Target, a nuclear transport factor 2 family protein from Pseudomonadota: MSVEQNTAAEVKRTIERLIQAATTFDLDALEQIYHDDLKVFMIDNQGQTLVADKTVINAMFQSKRDNKEPALNTWADIHNIDASQDKAHVLISRKAKFLALEQLYILSIDLIKTGENWQVLREVISPRPHLEQAA

Starting nanobody: QVQLVESGGGSVQAGGSLRLSCAASGVTSFIYAMGWFRQAPGKQREFVAAIRLGVGNTYYADSVKGRFTITRDNAKNTMYLQMDSLKPEDTAVYYCNAEIQFSVYLGINYWGQGTQVTVSS

In silico complex, binder last:
């Protein structure tokens, strides 16, 4: 396996760990996976953006755990992984539920390797058309 | 940072109609969906209806399908619930809900104070 293929496999495992941790509100794992400078950009239905940093994100995960909310949907479809020695980009689709309505999202995720660990530095999230009933 | 104010509740005879309104203010451009929930005395809060802002998809609890219609007015940031063919079992406090999403994992639900609907036999 080439260095490039091995690095992409590390990034993929980091994304899988992120999904597991985030959907179960595992704050200890999320602390290791999210970079301290994390920014999450959510694009609304009018093209405007909402931005959250790690402090806001941690508080929201803490609230879900404290309220004993059930685990979230883990469905994911990785479209692309570009990885270099210390930087990576992942294009991925995810599902979420809001008010009993399922919504499909596409995410652009930037990662940086610090030491031996990949960390998520940025997420850009856009709604994606929900394609048919098979979704 | 979202405020929801319900109105339109009241008392009606069975078979009657009411229209509920929910006016949203504050950071409303980031709301992806709005909905109605209700709670009868001694019961758990239950889902009634929801509408996706933007594409306009709707979803209804089985107990209200065909009788209730959810709509919205984007210009006024107001959601409506038209309730027809009302039954005594529809008696409840009705709550407006809106969700702002901060990631695919995280959202904040905002709730109104509720409006009473009473349907008498």
């Amino acid at each position: 396996m080439s260095v490039e293929q091995n690095t992409a496999a590390e990034v993929k495992r980091t994304i899988e760990r992120l999904i597991q941790a985030a959907t179960t509100f595992d704050l200890d794992a999320l602390e290791q996976i999210y970079h301290d400078d994390l920014k999450v950009f959510m694009i609304d239905n009018q093209g405007q953006t909402l931005v959250a940093d790690k402090t806001v994100i941690n508080a929201m995960f803490q609230s879900k755990r404290d309220n004993k909310e059930p685990a979230l949907n883990t469905w994911a479809d990785i479209h692309n992984i570009d990885a270099s020695q210390d930087k990576a980009h992942v294009l991925i689709s995810r599902k979420a539920k809001f008010l009993a309505l399922e919504q499909l999202y596409i995410l652009s995720i930037d990662l940086i390797k610090t030491g031996e660990n990949w960390q998520v530095l940025r997420e850009v999230i856009s709604p994606r058309p929900h394609l048919e009933q098979a979704a | 940072q979202v405020q929801l104010v319900e109105s339109g509740g009241g008392s009606v005879q069975a078979g009657g109609s009411l229209r509920l309104s929910c006016a949203a203010s504050g950071v409303t451009s980031f709301i992806y969906a709005m909905g109605w929930f209700r709670q009868a005395p001694g019961k758990q809060r239950e889902f009634v209806a929801a509408i996706r802002l933007g594409v306009g998809n709707t979803y209804y609890a089985d107990s209200v399908k065909g009788r209730f219609t959810i709509t919205r007015d984007n210009a006024k940031n107001t959601m409506y619930l038209q309730m027809d063919s009302l039954k005594p079992e529809d008696t409840a406090v009705y709550y407006c809900n809106a969700e702002i999403q901060f990631s695919v994992y995280l959202g904040i639900n905002y709730w109104g104070q509720g409006t009473q609907v009473t349907v008498s036999s």

The site is largely hydrophobic. The binder's CDR3 lies between target helices bearing A22, I57, M60 and F61 and strands bearing M42, Y105 and L107. CDR1 meets the target around D44 to L50, while CDR2 and the framework meet the loop at L99 and A100. Numbering runs sequentially along each chain, without an antibody scheme. All structures and effects on binding here are computed, not measured.

## Trial 1: positions 30 and 103

Binder F30 rests against target D44, Q48, T49 and L50, while binder S103 grazes V40, M42 and I125. What comes of F to E at position 30 with S to N at position 103?

The design ranks far worse, with no reliable pose. A negative charge near target D44 or an amide among greasy side chains could be responsible.

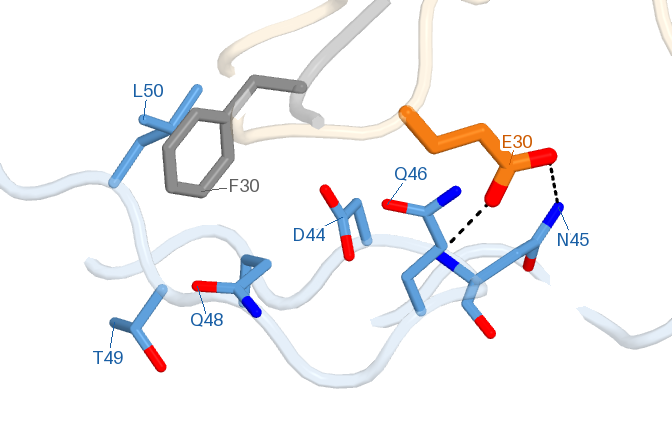
F to E at position 30 near target D44, Q48 and L50, with the old side chain gray, the new one orange and target residues blue. Dashes in these pictures mark polar contacts in a single prediction; the discussion ignores those that don't recur across predictions.

## Trial 2: position 108

Binder I108 touches target M60. How does the larger ring of I to W at position 108 fare?

The edit is predicted to weaken binding, and the nanobody's placement becomes uncertain. Tryptophan may fit this spot less well than compact, branched isoleucine.

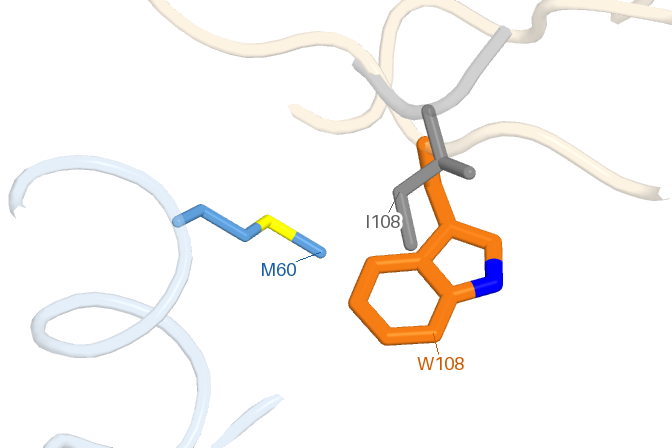
I to W at position 108 beside target M60.

## Trial 3: positions 32 and 106

Binder Y32 contacts target M42 and hydrogen-bonds to the I43 backbone, and binder L106 nestles against I57, M60, F61 and K64. What follows from Y to L at position 32 and L to Y at position 106?

The pair ranks worse and yields no dependable complex. Leucine cannot make the tyrosine's side-chain hydrogen bond, and a ring at 106 may crowd the target helix.

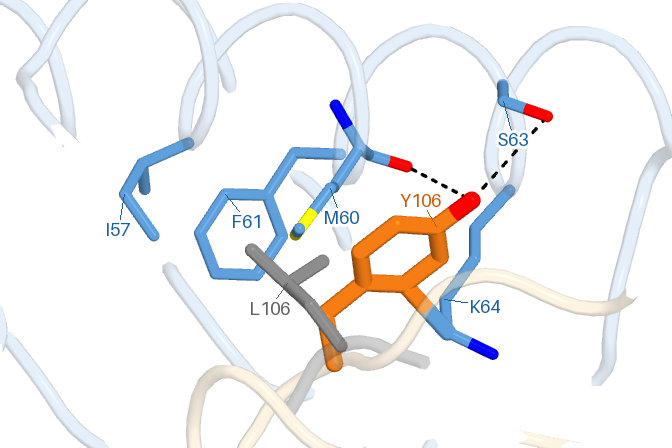
L to Y at position 106 near target I57, M60, F61 and K64.

## Trial 4: positions 50 and 103

Binder A50 sits against target L99, and binder S103 lightly brushes V40, M42 and I125. What does added bulk do, with A to L at position 50 and S to F at position 103?

Predicted binding weakens sharply, leaving no clear pose. Either position may lack room, even for a hydrophobic group.

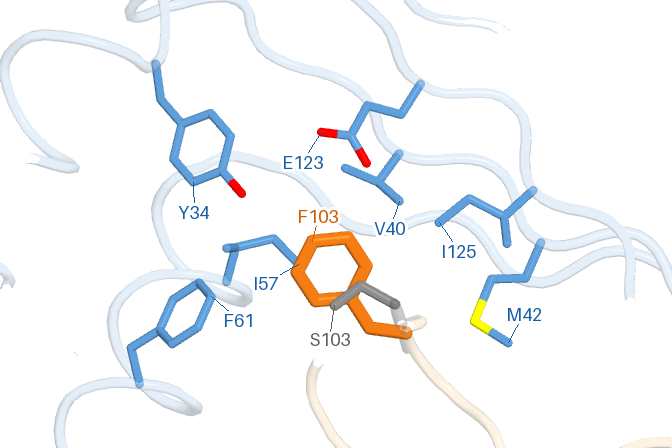
S to F at position 103 among target V40, M42, I57 and I125.

## Trial 5: positions 30 and 106

Binder F30 lies on the target's D44 to L50 stretch, and binder L106 on the helix around M60. How do two conservative edits fare, F to Y at position 30 and L to M at position 106?

Together they rank worse. The pose is too uncertain to show which edit is costly.

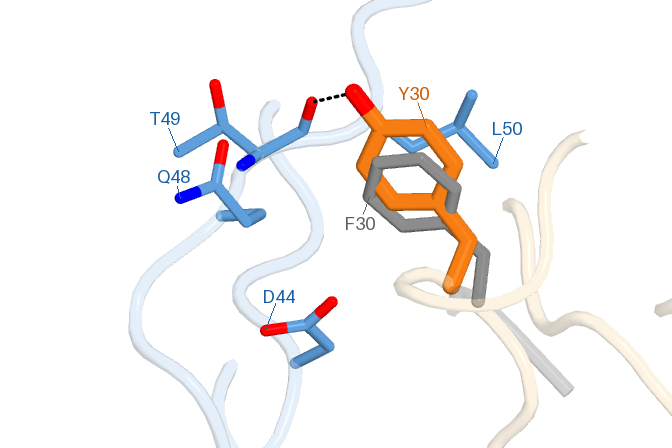
F to Y at position 30 near target D44, Q48, T49 and L50.

## Trial 6: position 108

What happens to binder I108's contact with target M60 after I to M at position 108?

Binding is predicted to weaken, and no trustworthy pose emerges. Both a ring and a flexible chain fall short as single edits, suggesting that isoleucine's shape matters beyond its hydrophobicity.

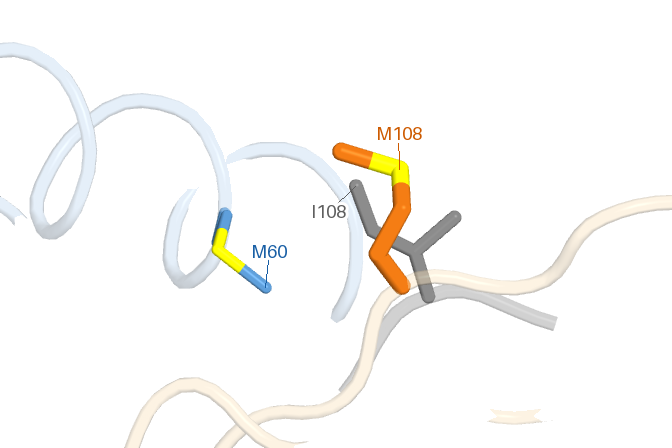
I to M at position 108 beside target M60.

## Trial 7: positions 32 and 106

Binder Y32 meets target M42 and I43, and binder L106 the helix around M60. Where do Y to I at position 32 and L to M at position 106 leave the design?

It ranks far worse, without a settled pose. The same methionine appears in the milder loss of trial 5, which hints that replacing Y32 adds to the cost.

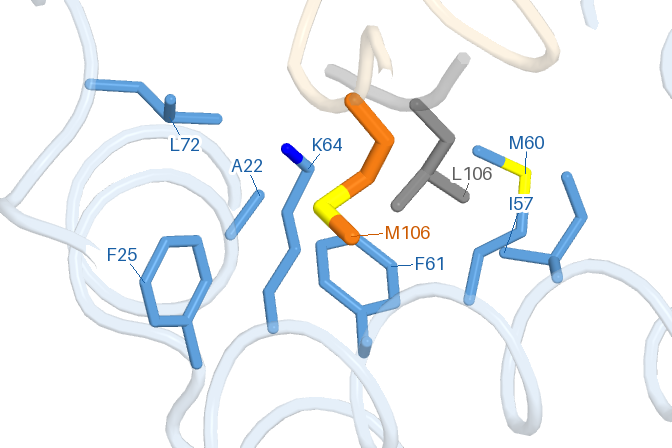
L to M at position 106 near target I57, M60, F61 and K64.

## Trial 8: positions 53 and 101

Binder L53 has no steady contact. Binder Q101 touches target M42, F98 and Y105, hydrogen-bonding to the last. What is the effect of L to V at position 53 and Q to A at position 101?

This design ranks far better and becomes the best design so far. A101 keeps the contact with target F98, and V53's backbone hydrogen-bonds to N45. Binder E99 now contacts target L99 and bonds to its backbone, while binder F30 leaves D44. Removing a polar chain from hydrophobic surroundings may let CDR3 settle, though neither edit is tested alone.

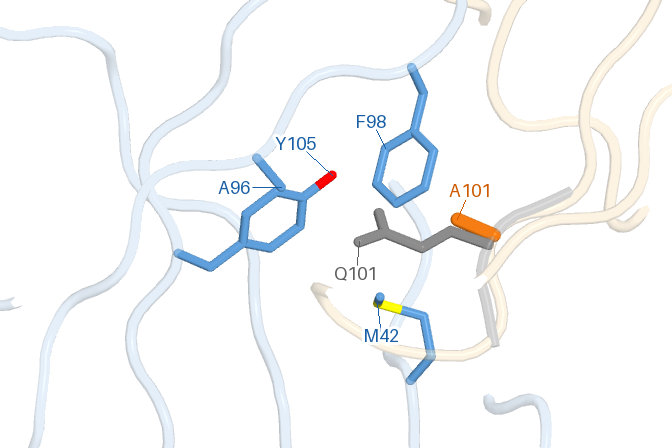
Q to A at position 101 near target M42, F98 and Y105.

## Trial 9: positions 30 and 102

Binder F30 now touches target Q48, T49 and L50, and binder F102 touches L50 and M60. What about F to P at position 30 with F to Y at position 102?

The pair is predicted to strengthen binding, and both edits carry forward. P30 retains only target Q48, Y102 keeps L50 and M60, and binder V53 loses its hydrogen bond. These contacts do not explain the gain, although proline might stiffen CDR1.

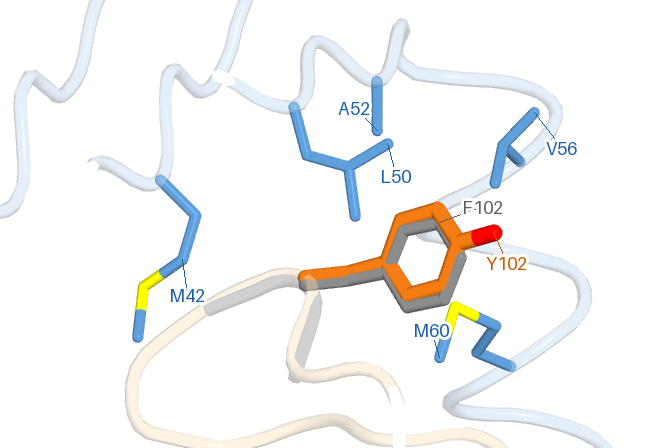
F to Y at position 102 near target L50, V56 and M60.

## Trial 10: position 100

Binder I100 only skims target L50. What does the polar edit I to Q at position 100 do?

The ranking hardly moves, so I100 stays. Glutamine skims the same residue, while binder S29 and P30 gain contact with it. Position 100 is probably too peripheral for this change to matter.

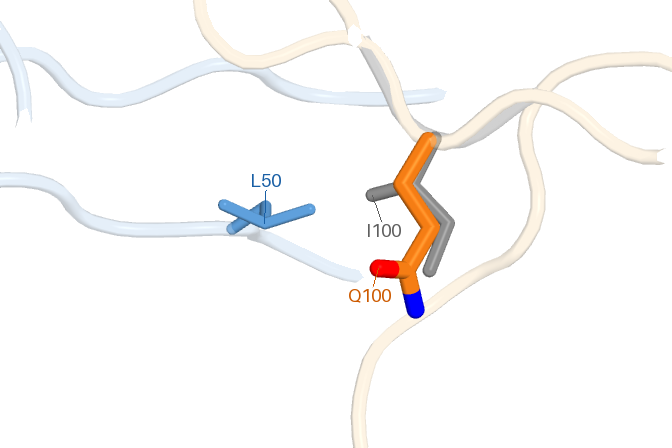
I to Q at position 100 beside target L50.

## Trial 11: positions 35 and 102

Binder G35 grazes target L99, and binder Y102 leans on L50 and M60. How do G to Y at position 35 and Y to I at position 102 compare with the best design so far?

They rank worse. Y35 reaches target L99, A100 and L101, and I102 keeps both partners. However, binder A33 loses L99, and binder Y32 loses the packing and hydrogen bond it has by now with target Y105. The edits may shift CDR1 at a cost that outweighs the new contacts.

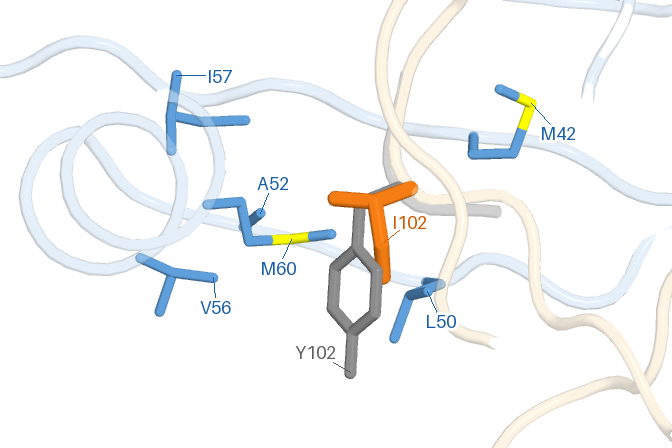
Y to I at position 102 near target L50, V56 and M60.

## Trial 12: positions 55 and 106

Binder V55 touches target N45, and binder L106 covers I57, M60, F61 and K64. What results from V to L at position 55 and L to G at position 106?

Predicted binding is about level, and neither edit is kept. L55 still meets N45, but G106 makes only faint contacts. Binder Y102 trades target M60 for A52, while binder Y32 gains M42 and Y59 gains L101. Such shifts may compensate, so L106 appears dispensable in this combination.

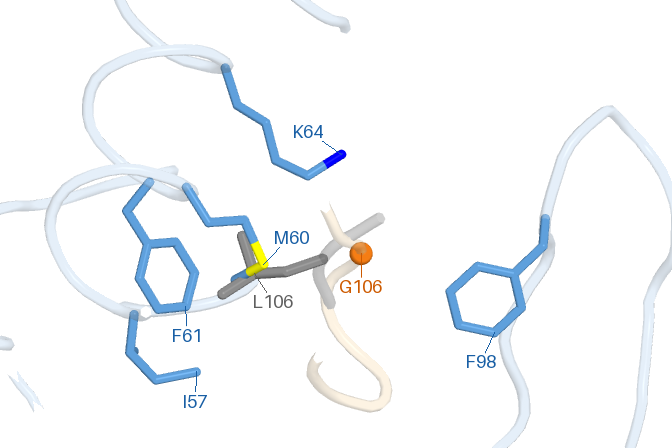
L to G at position 106 near target M60, F61, K64 and F98.

## Trial 13: positions 35 and 59

Binder G35 lies just within reach of target L99, and binder Y59 rests on A100. What do G to P at position 35 and Y to I at position 59 bring?

The result ranks worse. P35 still only grazes L99, and I59 meets L101 in place of A100. Binder N109 gains target L99, but binder A33 and A50 lose it, and E99 loses its hydrogen bond there. A disturbed fit around that loop is a plausible cause.

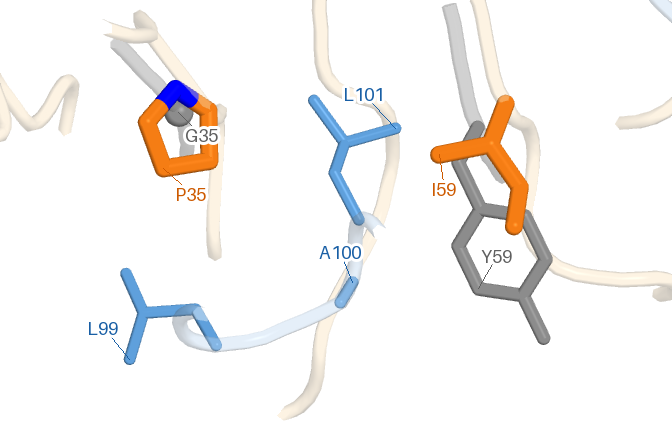
Y to I at position 59 and G to P at position 35 near target L99, A100 and L101.

## Trial 14: position 55

Binder V55 lies against target N45. What does a charge do here, with V to D at position 55?

The edit is predicted to strengthen binding and joins the best design so far. D55 keeps N45, while binder Y32 gains target D44 and binder Y59 gains L101. Aspartate probably suits this polar neighbour better than valine does, though no hydrogen bond appears between them.

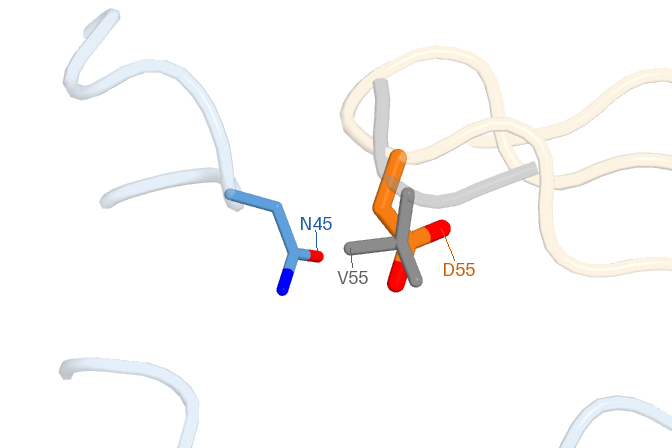
V to D at position 55 beside target N45.

## Trial 15: positions 103 and 109

Binder S103 brushes target V40, M42, F98 and I125, and binder N109 brushes L99. How much do S to A at position 103 and N to E at position 109 matter?

The design ranks far worse and has no convincing pose. Bulk at 103 cannot explain this. Serine's hydroxyl may support the loop's shape, or the edit at 109 may be responsible.

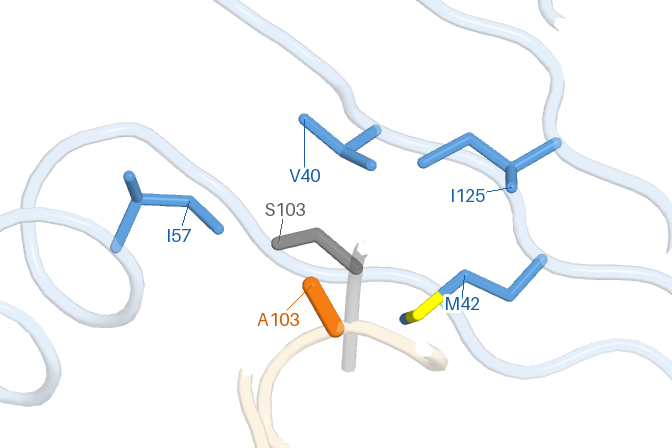
S to A at position 103 among target V40, M42, I57 and I125.

## Trial 16: positions 104 and 109

Binder V104 sits on target Y105 and L107, and binder N109 at the edge of L99. What is the outcome of V to M at position 104 and N to S at position 109?

Predicted binding is much weaker. M104 adds target R94 and I125, but S109 has no steady contact. Binder P30 loses Q48, and binder Y32 exchanges target D44 and Y105 for Q103. The longer methionine may displace the nanobody, or N109 may help shape CDR3.

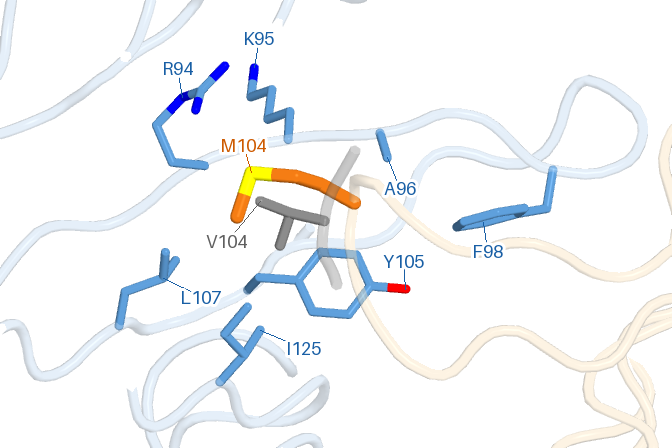
V to M at position 104 near target R94, Y105, L107 and I125.

## Trial 17: position 52

Binder R52 both lies against target Q103 and hydrogen-bonds to it. How does the shorter side chain of R to N at position 52 do?

It ranks worse. N52 preserves the hydrogen bond but not the packing. Despite gains for binder P30 and A33, binder Y32 loses target F98, D55 loses N45 and Y59 loses L101. Arginine's length may help seat CDR2.

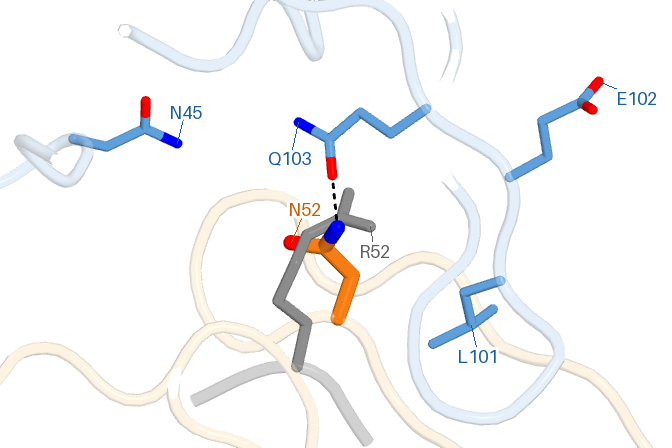
R to N at position 52 near target N45, L101 and Q103.

## What this target wants

The best design overall comes from trial 14: QVQLVESGGGSVQAGGSLRLSCAASGVTSPIYAMGWFRQAPGKQREFVAAIRVGDGNTYYADSVKGRFTITRDNAKNTMYLQMDSLKPEDTAVYYCNAEIAYSVYLGINYWGQGTQVTVSS

It ranks far better than the start and has a confidently predicted interface. It carries F to P at position 30, L to V at 53, V to D at 55, Q to A at 101 and F to Y at 102.

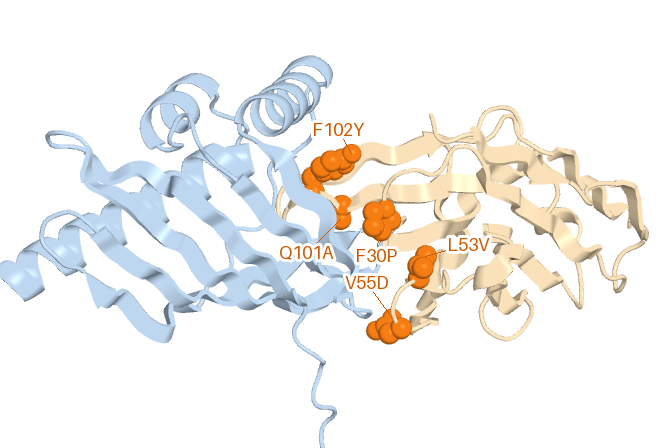
The final complex, with the target pale blue, the binder pale orange and side chains that differ from the start as orange spheres.

The predictions favor a closely fitted, mostly hydrophobic CDR3. Binder A101 offers a small side chain to target M42 and F98, Y102 a ring to L50, V56 and M60, and V104 a compact group to target Y105 and L107. Binder Y105, never edited, covers A22, T23, F61 and L72, with L106 and I108 alongside on M60.

The target's L99 to L101 stretch is held by binder A33, F37, F47, A50, Y59, N97 and E99. At the polar edge, single edits favor long R52 against target Q103 and acidic D55 beside N45. Paired edits more tentatively favor proline at binder position 30 and keeping Y32, G35, S103 and N109.

The predictions argue against shortening R52 to asparagine, putting tryptophan or methionine at 108, and adding bulk at 35, 50 or 104, although those last edits are only tested in pairs. On this target, the fit of the loops appears to matter more than how much any one side chain touches.